# Nanobody substitutions against a bacterial PIN domain protein

The target is a bacterial PIN domain-containing protein.

Target sequence: MILVDTSIWSLAFRKKQKTNTDMHIITELSELILNGRVVVIGAIRQEILSGLRDELQFQKLKNKLSIFKDIEVITQDYECAAQFYNQCRRHGIQGSHIDFLICAIAVRHRLEVFTLDQDFKHYQSYIGDCLSIYEPKS

Starting nanobody, numbered sequentially like the target: QVQLVESGGGLVQPGGSLRLSCVASGFTLDVSYVNWFRQAPGKEREFVAGVLTLLNVPYYADSVKGRFTVSRDDAKNTVYLQMNSLKPEDTGVYYCKRFDLRLKEELWGQGTQVTVSS

Here is the predicted structure of the unmutated complex.
């Protein structure tokens, strides 16, 4: 199972002018969806939908995302995310609270994170190999 | 009443073009994949092309890449198969199939005949 972050969803649904590289990433996401390998969390869903001001576009995207099941977030995940935040910050690595929640969920569930955000490689440097980053096929 | 209806088939000379339509009634195609299949006489139904409507990502069988294009019109709730550079080997009954990703349900159209002949 692959945890797909907001950067991938924004590329797929919100970017108007897509490059050939963008289309490769979207094709990879399509294959993951067709194979039933994609999961999200509520925070990612919220972040994707929060960017839409038009109610019709909000409802259309909400309907599209309804096929994905949210992984349940528990107290342990929030505490683990706080530990990762503190650990990375001690080494000068800044990240959002949502980024570290994604890391915590991915570690607990042994998920790969599919993201365009290169900061996740920096988080991995201090969180360790238990954080796995999905690499698109060439 | 939920259905898919194919249209646009016919007789065409080799090298010609046709555009097939698959119109959905009673549901929207927004969280589905819609596949085109074809069946020649005496052969099994084979995959031709399709689209993941969620992401508007088309995909093609090797035998049709570069010749066929899948597109859609959301306002008309329709998926198109543009077939160019047609060959006699493309002859058959063309079916569209929808798989709804939320309901996990299939729906088949009734088919449209394509004949490529001199």
């Amino acid at each position: 199972m692959i945890l797909v972050d907001t950067s991938i969803w924004s590329l797929a649904f919100r970017k108007k002018q897509k490059t050939n590289t963008d289309m490769h990433i979207i094709t990879e996401l399509s294959e993951l969806i067709l194979n039933g390998r994609v999961v999200v969390i509520g925070a990612i869903r919220q972040e994707i939908l929060s960017g839409l001001r038009d109610e019709l576009q909000f409802q259309k995207l909400k309907n599209k995302l309804s096929i994905f099941k949210d992984i349940e977030v528990i107290t342990q995940d929030y505490e683990c995310a706080a530990q990762f935040y503190n650990q990375c910050r001690r080494h000068g690595i800044q990240g959002s609270h949502i980024d570290f929640l994604i890391c915590a969920i991915a570690v607990r569930h042994r998920l790969e994170v599919f993201t365009l955000d290169q900061d996740f490689k920096h988080y991995q440097s201090y969180i360790g190999d238990c954080l796995s980053i999905y690499e698109p096929k060439s | 009443q939920v259905q898919l209806v194919e249209s646009g088939g016919g007789l065409v000379q080799p090298g010609g073009s046709l555009r097939l339509s698959c119109v959905a009634s009673g549901f929207t195609l927004d969280v589905s994949y819609v596949n085109w299949f074809r069946q020649a006489p005496g052969k099994e139904r084979e995959f031709v092309a399709g689209v993941l409507t969620l992401l508007n990502v088309p995909y093609y069988a090797d035998s049709v890449k570069g010749r066929f294009t899948v597109s859609r019109d959301d306002a008309k709730n329709t998926v198109y198969l543009q077939m160019n550079s047609l060959k006699p080997e493309d002859t058959g009954v063309y079916y569209c199939k929808r798989f709804d990703l939320r309901l996990k349900e299939e729906l088949w159209g009734q088919g449209t005949q394509v004949t490529v002949s001199s």

All structures and binding effects described here come from computation, and none has been measured.

## Mutant 1

Problem: How does the starting nanobody respond to glutamine in place of Leu54, glycine in place of Leu55 and isoleucine in place of Leu101?

Solution: Predicted affinity decreases sharply, and no reliable pose emerges. Leu54 and Leu55, in CDR2, had covered a hydrophobic target patch around Phe13 and Ile33, while Leu101, in CDR3, touched target Ile67. Stripping that nonpolar cover is a plausible cause. The starting design remains the reference.

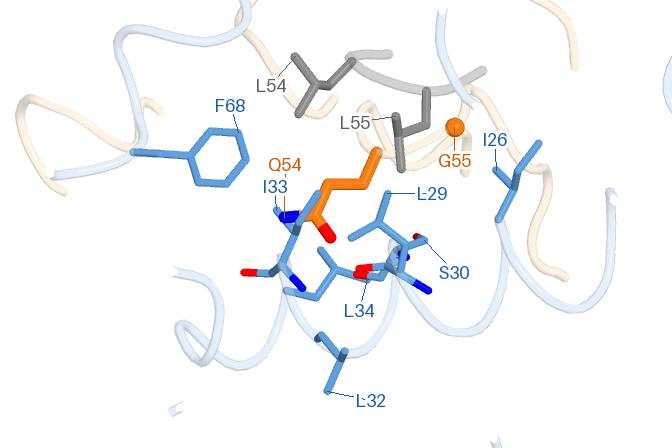
Gln54 and Gly55 overlaid on the reference pose near target Ile26, Ile33 and Phe68, with old side chains gray, new ones orange and target residues blue. Each close-up shows one of several predicted models, with close polar atoms joined by dashes; the text goes by what most predictions agree on, which may be fewer bonds.

## Mutant 2

Problem: What does lysine in place of Arg102 do in CDR3?

Solution: It is predicted to stabilize the complex and becomes the reference. Lysine still rests against target Ile67 but loses arginine's hydrogen bond to target Asn63. Binder Tyr59 gains a hydrogen bond to target Ser30, while binder Arg72 approaches the like-charged target Lys64. These mixed changes do not clearly explain the gain.

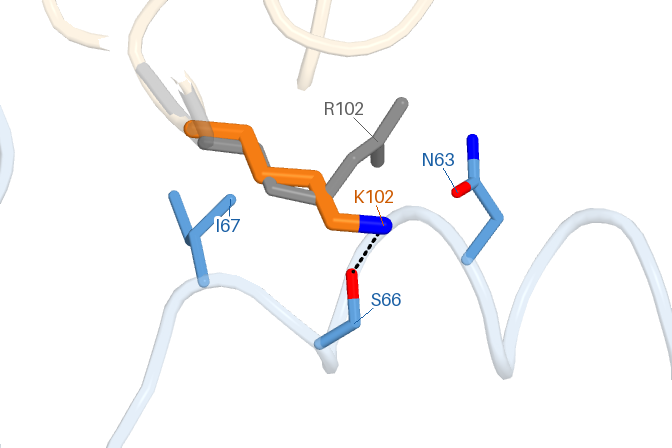
Lysine in place of Arg102, beside target Asn63, Ser66 and Ile67.

## Mutant 3

Problem: What follows from methionine in place of both Val31 and Tyr33 in CDR1, with valine in place of Leu54?

Solution: Predicted affinity falls steeply, so the reference stays. The methionines preserve contact with target Ile67 and Leu34, but Val54 trades target Ile33 and Phe68 for Phe13 and Ile67. Binder Leu55 also leaves target Ile26, and binder Tyr59 loses its hydrogen bond. The shorter valine may seat CDR2 less well.

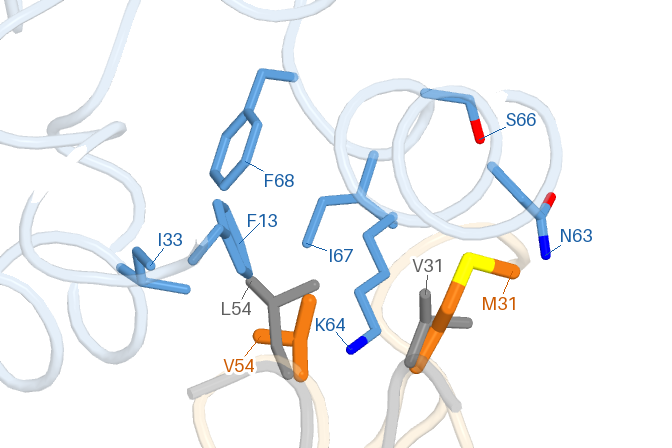
Val54 and Met31 near target Phe13, Asn63 and Ile67.

## Mutant 4

Problem: Does tyrosine in place of Phe99 matter in CDR3?

Solution: The substitution is predicted to destabilize the complex and is dropped. Neither ring touches the target consistently, yet binder Tyr59 loses its bond to target Ser30 and binder Lys102 leaves target Ile67. The added hydroxyl may act indirectly by shifting the loops.

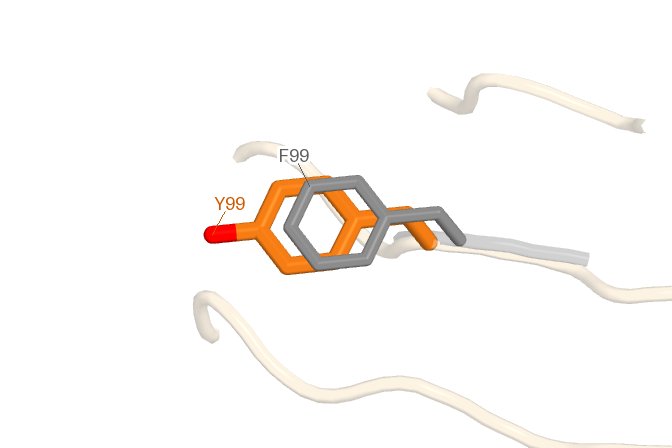
Tyrosine in place of Phe99, with no target residue near enough to draw.

## Mutant 5

Problem: How does CDR2 fare with methionine in place of Leu54 and aspartate in place of Leu55?

Solution: A large decrease in predicted affinity leaves the reference unchanged. The mutant has no dependable pose. Leu55 had nestled among target Phe13, Ile26, Leu29 and Ile33, where burying a carboxylate should be costly, although methionine may contribute too.

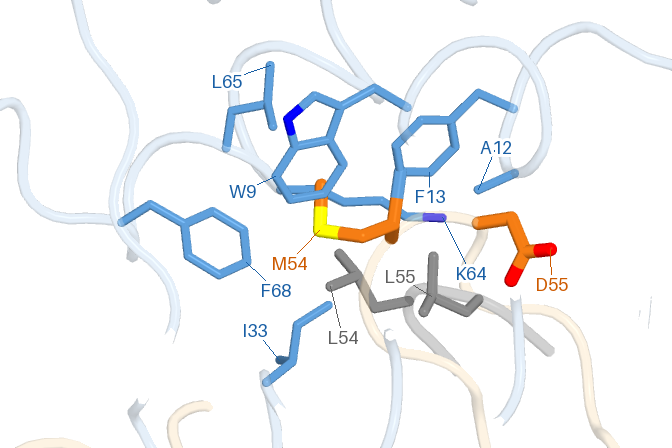
Met54 and Asp55, with target Phe13, Ile33 and Phe68.

## Mutant 6

Problem: What happens with valine in place of Leu52, serine in place of Leu55 and phenylalanine in place of Leu101?

Solution: The set is predicted to destabilize the complex severely and is discarded. Its placement is uncertain. Leu52 had touched target Ser30, and Leu101 target Ile67, but Leu55 had the broadest contact, which a small, polar serine probably cannot replace.

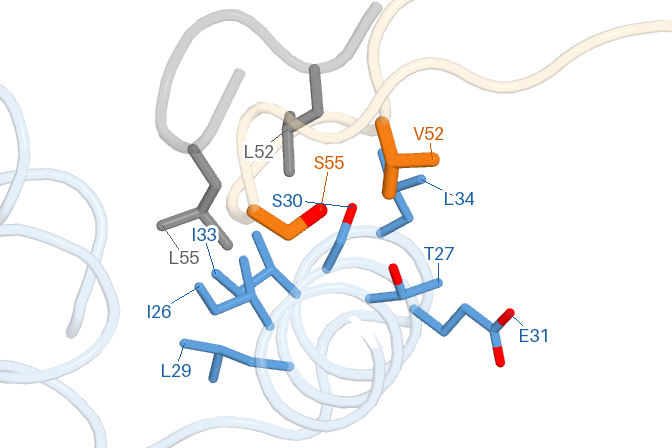
Ser55 and Val52 overlaid on the reference pose near target Ile26, Ser30 and Ile33.

## Mutant 7

Problem: What comes of phenylalanine in place of Leu52, lysine in place of Leu54 and tryptophan in place of Tyr59?

Solution: Predicted affinity drops greatly, no trustworthy pose is found, and the reference holds. Lysine brings positive charge to a site bordered by target Ile33, Phe68 and the positive Lys64. Tryptophan removes the hydroxyl that bonded to target Ser30, and phenylalanine may crowd that serine. Any of these could contribute.

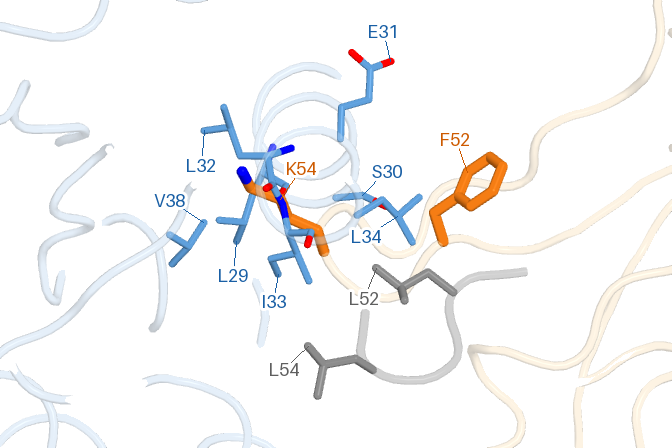
Lys54 and Phe52 overlaid on the reference pose near target Ser30, Ile33 and Leu34.

## Mutant 8

Problem: What is the effect of serine in place of Asp30 and valine in place of Leu55?

Solution: The pair is predicted to destabilize the complex greatly and is not kept. No pose is reliable. Binder Asp30 only grazed target Asn63, so suspicion falls on valine, which is hydrophobic but perhaps too short to span the target patch from Phe13 to Ile26.

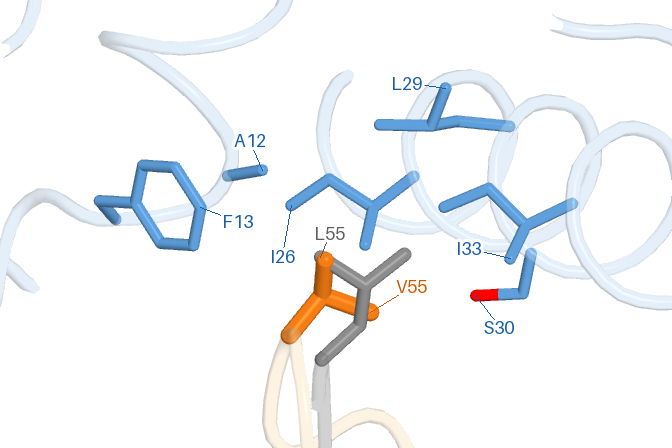
Valine in place of Leu55, near target Phe13, Ile26, Leu29 and Ile33.

## Mutant 9

Problem: How does the complex respond to arginine in place of Tyr33 and aspartate in place of Leu52?

Solution: Predicted affinity increases, making this mutant the reference. Arg33 keeps tyrosine's contact with target Leu34, adding a salt bridge to target Glu31 and a hydrogen bond to target Ser30. Asp52 bonds to that same serine, which leucine merely touched. Binder Leu54 gains a backbone hydrogen bond to target Lys64, and binder Phe99 and Leu101 reach Leu34, though binder Tyr59 loses its contacts. Polar partners appear to suit this polar part of the target helix.

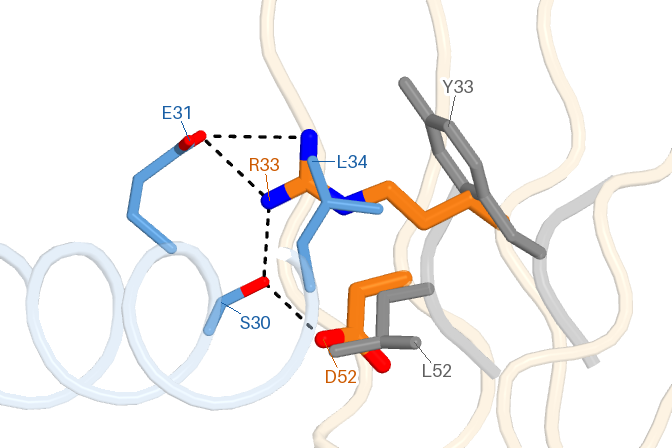
Arg33 and Asp52 beside target Ser30, Glu31 and Leu34.

## Mutant 10

Problem: What results from valine in place of Asp52, serine in place of Leu54 and serine in place of Lys104?

Solution: Predicted affinity decreases drastically, without a credible pose, and the reference stands. Valine cannot make aspartate's hydrogen bond to target Ser30, and serine offers little to replace Leu54 against target Ile33 and Lys64. Lys104, in CDR3, only brushed the target and probably matters less.

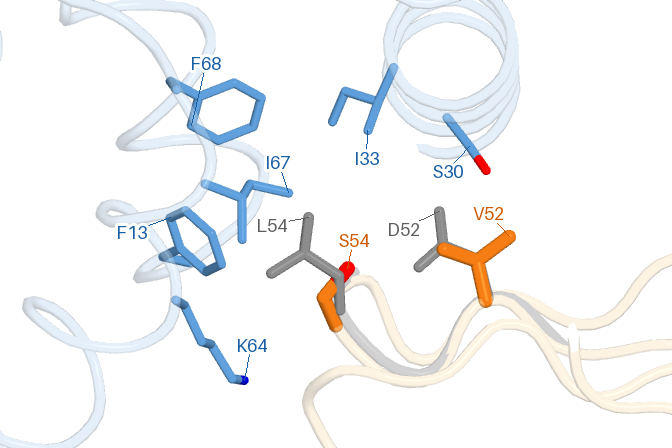
Ser54 and Val52 overlaid on the reference pose near target Ser30, Ile33 and Lys64.

## Mutant 11

Problem: What changes with asparagine in place of Val31, leucine in place of Pro58 and threonine in place of Leu103?

Solution: Together they are predicted to stabilize the complex, and all pass into the new reference. Asn31 retains valine's contact with target Ile67, and its amide adds a hydrogen bond to the backbone of target Asn63. Binder Leu54, Val57 and Tyr59 gain packing on target Ile67, Ser30 and Thr27, respectively. Positions 58 and 103 make no lasting target contact but could affect loop shape, so asparagine cannot take sole credit.

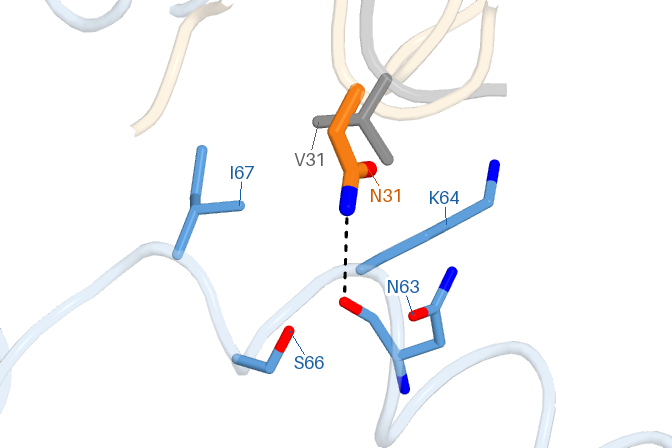
Asparagine in place of Val31, beside target Asn63, Lys64 and Ile67.

## Mutant 12

Problem: What about tryptophan in place of Leu54 and threonine in place of Leu101?

Solution: Predicted affinity is far lower, and the reference is retained. Trp54 keeps leucine's partners and also reaches target Trp9 and Ile33. However, Thr101 gives up packing on target Ile33 and Leu34, and binder Asn31 loses its contacts. The bulky ring may displace its neighbors, or the loss of Leu101 may dominate.

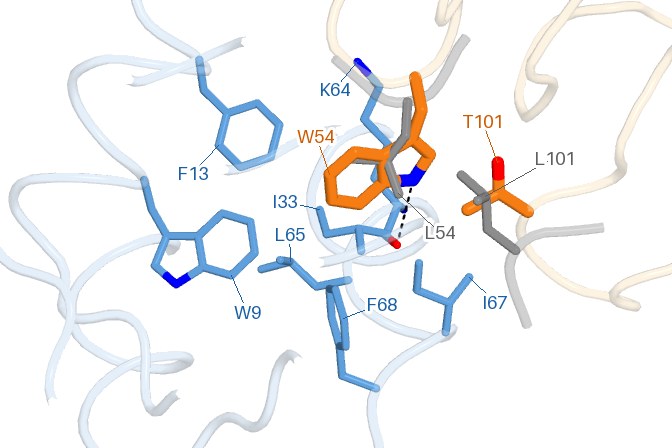
Trp54 and Thr101, with target Trp9, Phe13, Ile33 and Ile67.

## Mutant 13

Problem: What follows from valine in place of Asn31, tyrosine in place of Arg33 and isoleucine in place of Leu54?

Solution: These are predicted to destabilize the complex markedly, and none is adopted. Val31 loses the bond to target Asn63. Tyr33 bonds to target Ser30 but cannot form the salt bridge to target Glu31, and Ile54 misses target Ile67 and Phe68. New CDR3 contacts apparently do not compensate.

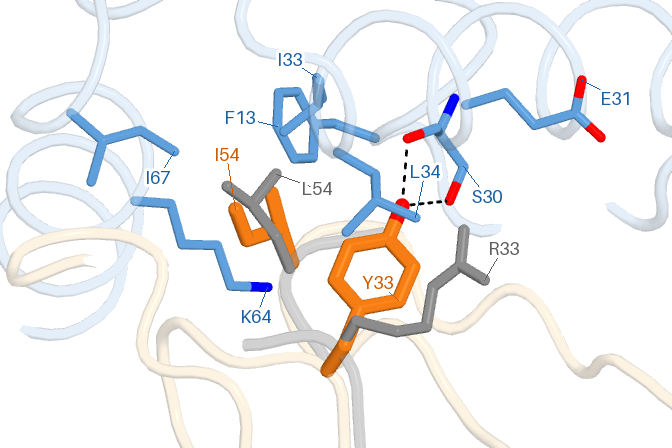
Ile54 and Tyr33 near target Phe13, Ser30, Glu31 and Lys64.

## Mutant 14

Problem: How does the reference take isoleucine in place of Leu54 with leucine in place of Lys104?

Solution: Predicted affinity decreases substantially, so the reference is unchanged. Ile54 lies against target Ser30, Ile33 and Leu34, away from leucine's site by Phe13 and Phe68, while Leu104 has no stable contact. Binder Arg33 and Tyr59 lose their links to target Glu31, suggesting a shifted pose.

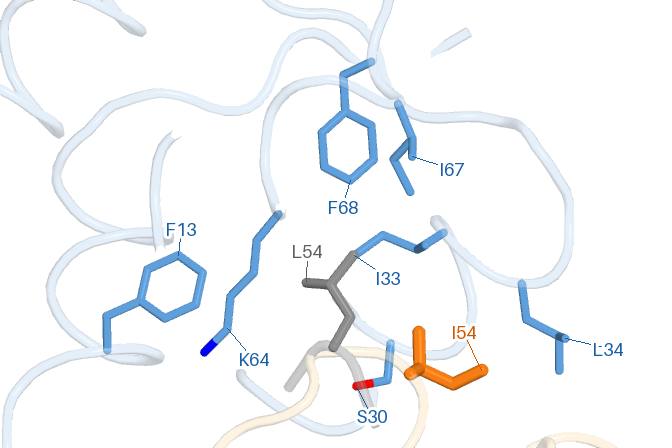
Isoleucine in place of Leu54, with target Phe13, Ser30, Ile33 and Leu34.

## Mutant 15

Problem: What happens with valine in place of Asn31, leucine in place of Asp52 and isoleucine in place of Leu54?

Solution: A strong destabilization of the complex is predicted, and the mutant is set aside. Val31 and Leu52 keep packing but forfeit hydrogen bonds to target Asn63 and Ser30. Ile54 loses target Phe13 and the backbone bond to target Lys64, and binder Arg33 loses its salt bridge. Packing seems a poor exchange for these polar links.

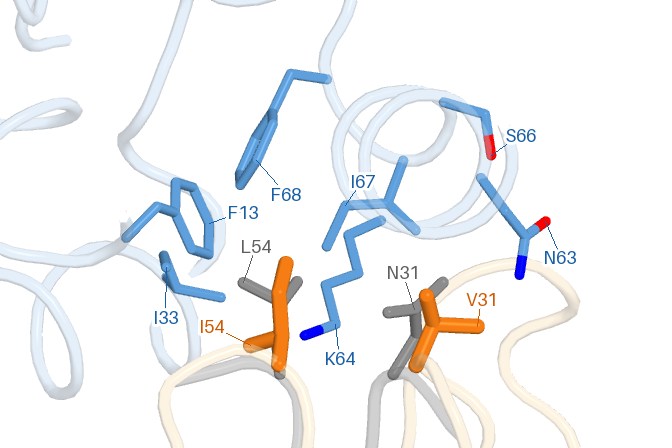
Ile54 and Val31 near target Asn63, Lys64, Ile67 and Phe68.

## Mutant 16

Problem: What do glutamate in place of Leu54 and serine in place of Lys102 do?

Solution: Predicted affinity plunges, no convincing pose remains, and the reference stays. Although target Lys64 is nearby, glutamate would face nonpolar target Phe13, Ile67 and Phe68, probably a poor setting for charge. Serine also lacks the long chain that Lys102 laid against Ile67.

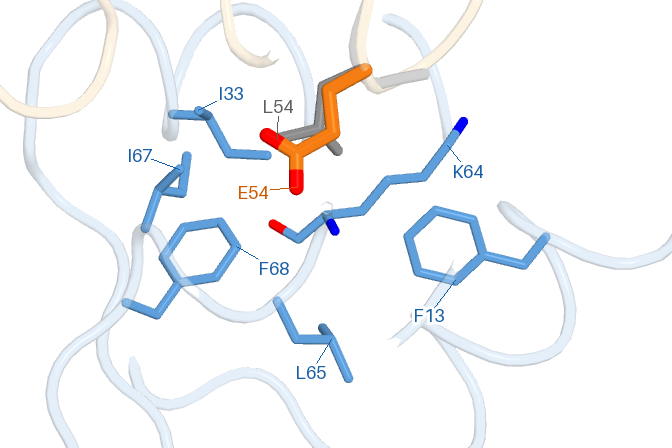
Glu54 overlaid on the reference pose near target Phe13, Lys64 and Phe68.

## Mutant 17

Problem: What does serine in place of Leu54 do alone?

Solution: It is predicted to destabilize the complex profoundly and is rejected. No reliable pose survives. Serine could in principle keep the backbone bond to target Lys64, so the likely loss is leucine's fit against target Phe13, Ile67 and Phe68.

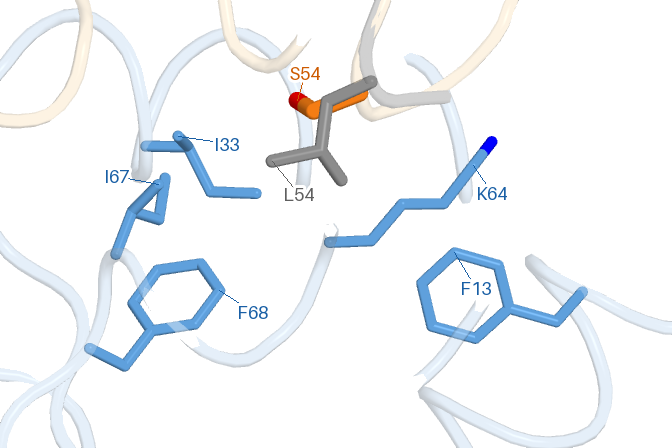
Ser54 overlaid on the reference pose near target Phe13, Ile67 and Phe68.

## Mutant 18

Problem: What is the effect of glutamate in place of Arg33?

Solution: Predicted affinity decreases sharply, the pose becomes uncertain, and the reference is kept. Arginine had bonded to target Ser30 and paired with target Glu31. Reversing the charge probably turns that attraction into repulsion.

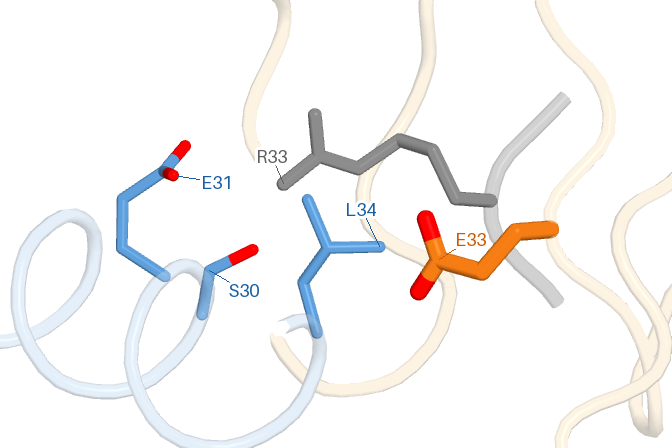
Glu33 overlaid on the reference pose near target Ser30, Glu31 and Leu34.

## What the target wants

The best design is mutant 11, with a confidently modelled interface and far higher predicted affinity than the start. It carries Asn31, Arg33, Asp52, Leu58, Lys102 and Thr103.

Final sequence: QVQLVESGGGLVQPGGSLRLSCVASGFTLDNSRVNWFRQAPGKEREFVAGVDTLLNVLYYADSVKGRFTVSRDDAKNTVYLQMNSLKPEDTGVYYCKRFDLKTKEELWGQGTQVTVSS

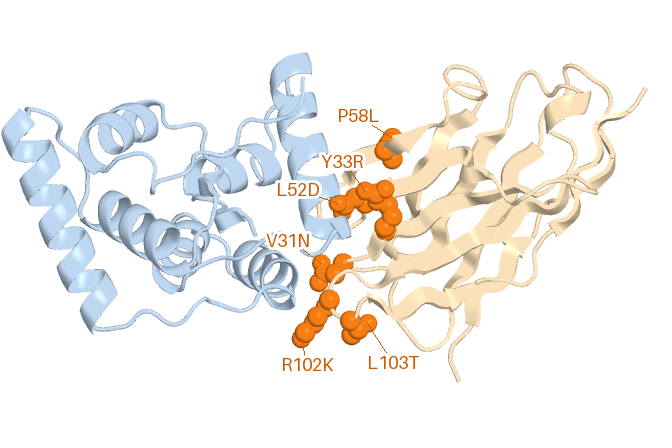
The final complex, with the target pale blue, the binder pale orange and side chains that differ from the start as orange spheres.

The predictions favor leucines at binder positions 54 and 55, covering the hydrophobic target surface of Phe13, Ile26, Leu29, Ile33, Ile67 and Phe68. Every mutant altering either fares far worse, even with nonpolar replacements, though only Ser54 is tested alone.

Around that core, they favor polar partners: binder Arg33, Asp52 and Tyr59 at target Ser30 and Glu31, and binder Asn31 at the backbone of target Asn63. In CDR3, Phe99 and Leu101 cover target Leu34, and lysine is preferred to arginine at position 102, beside target Ile67.

They disfavor shrinking, charging or reshaping the CDR2 leucines, placing negative charge at binder position 33, and adding a hydroxyl to binder Phe99.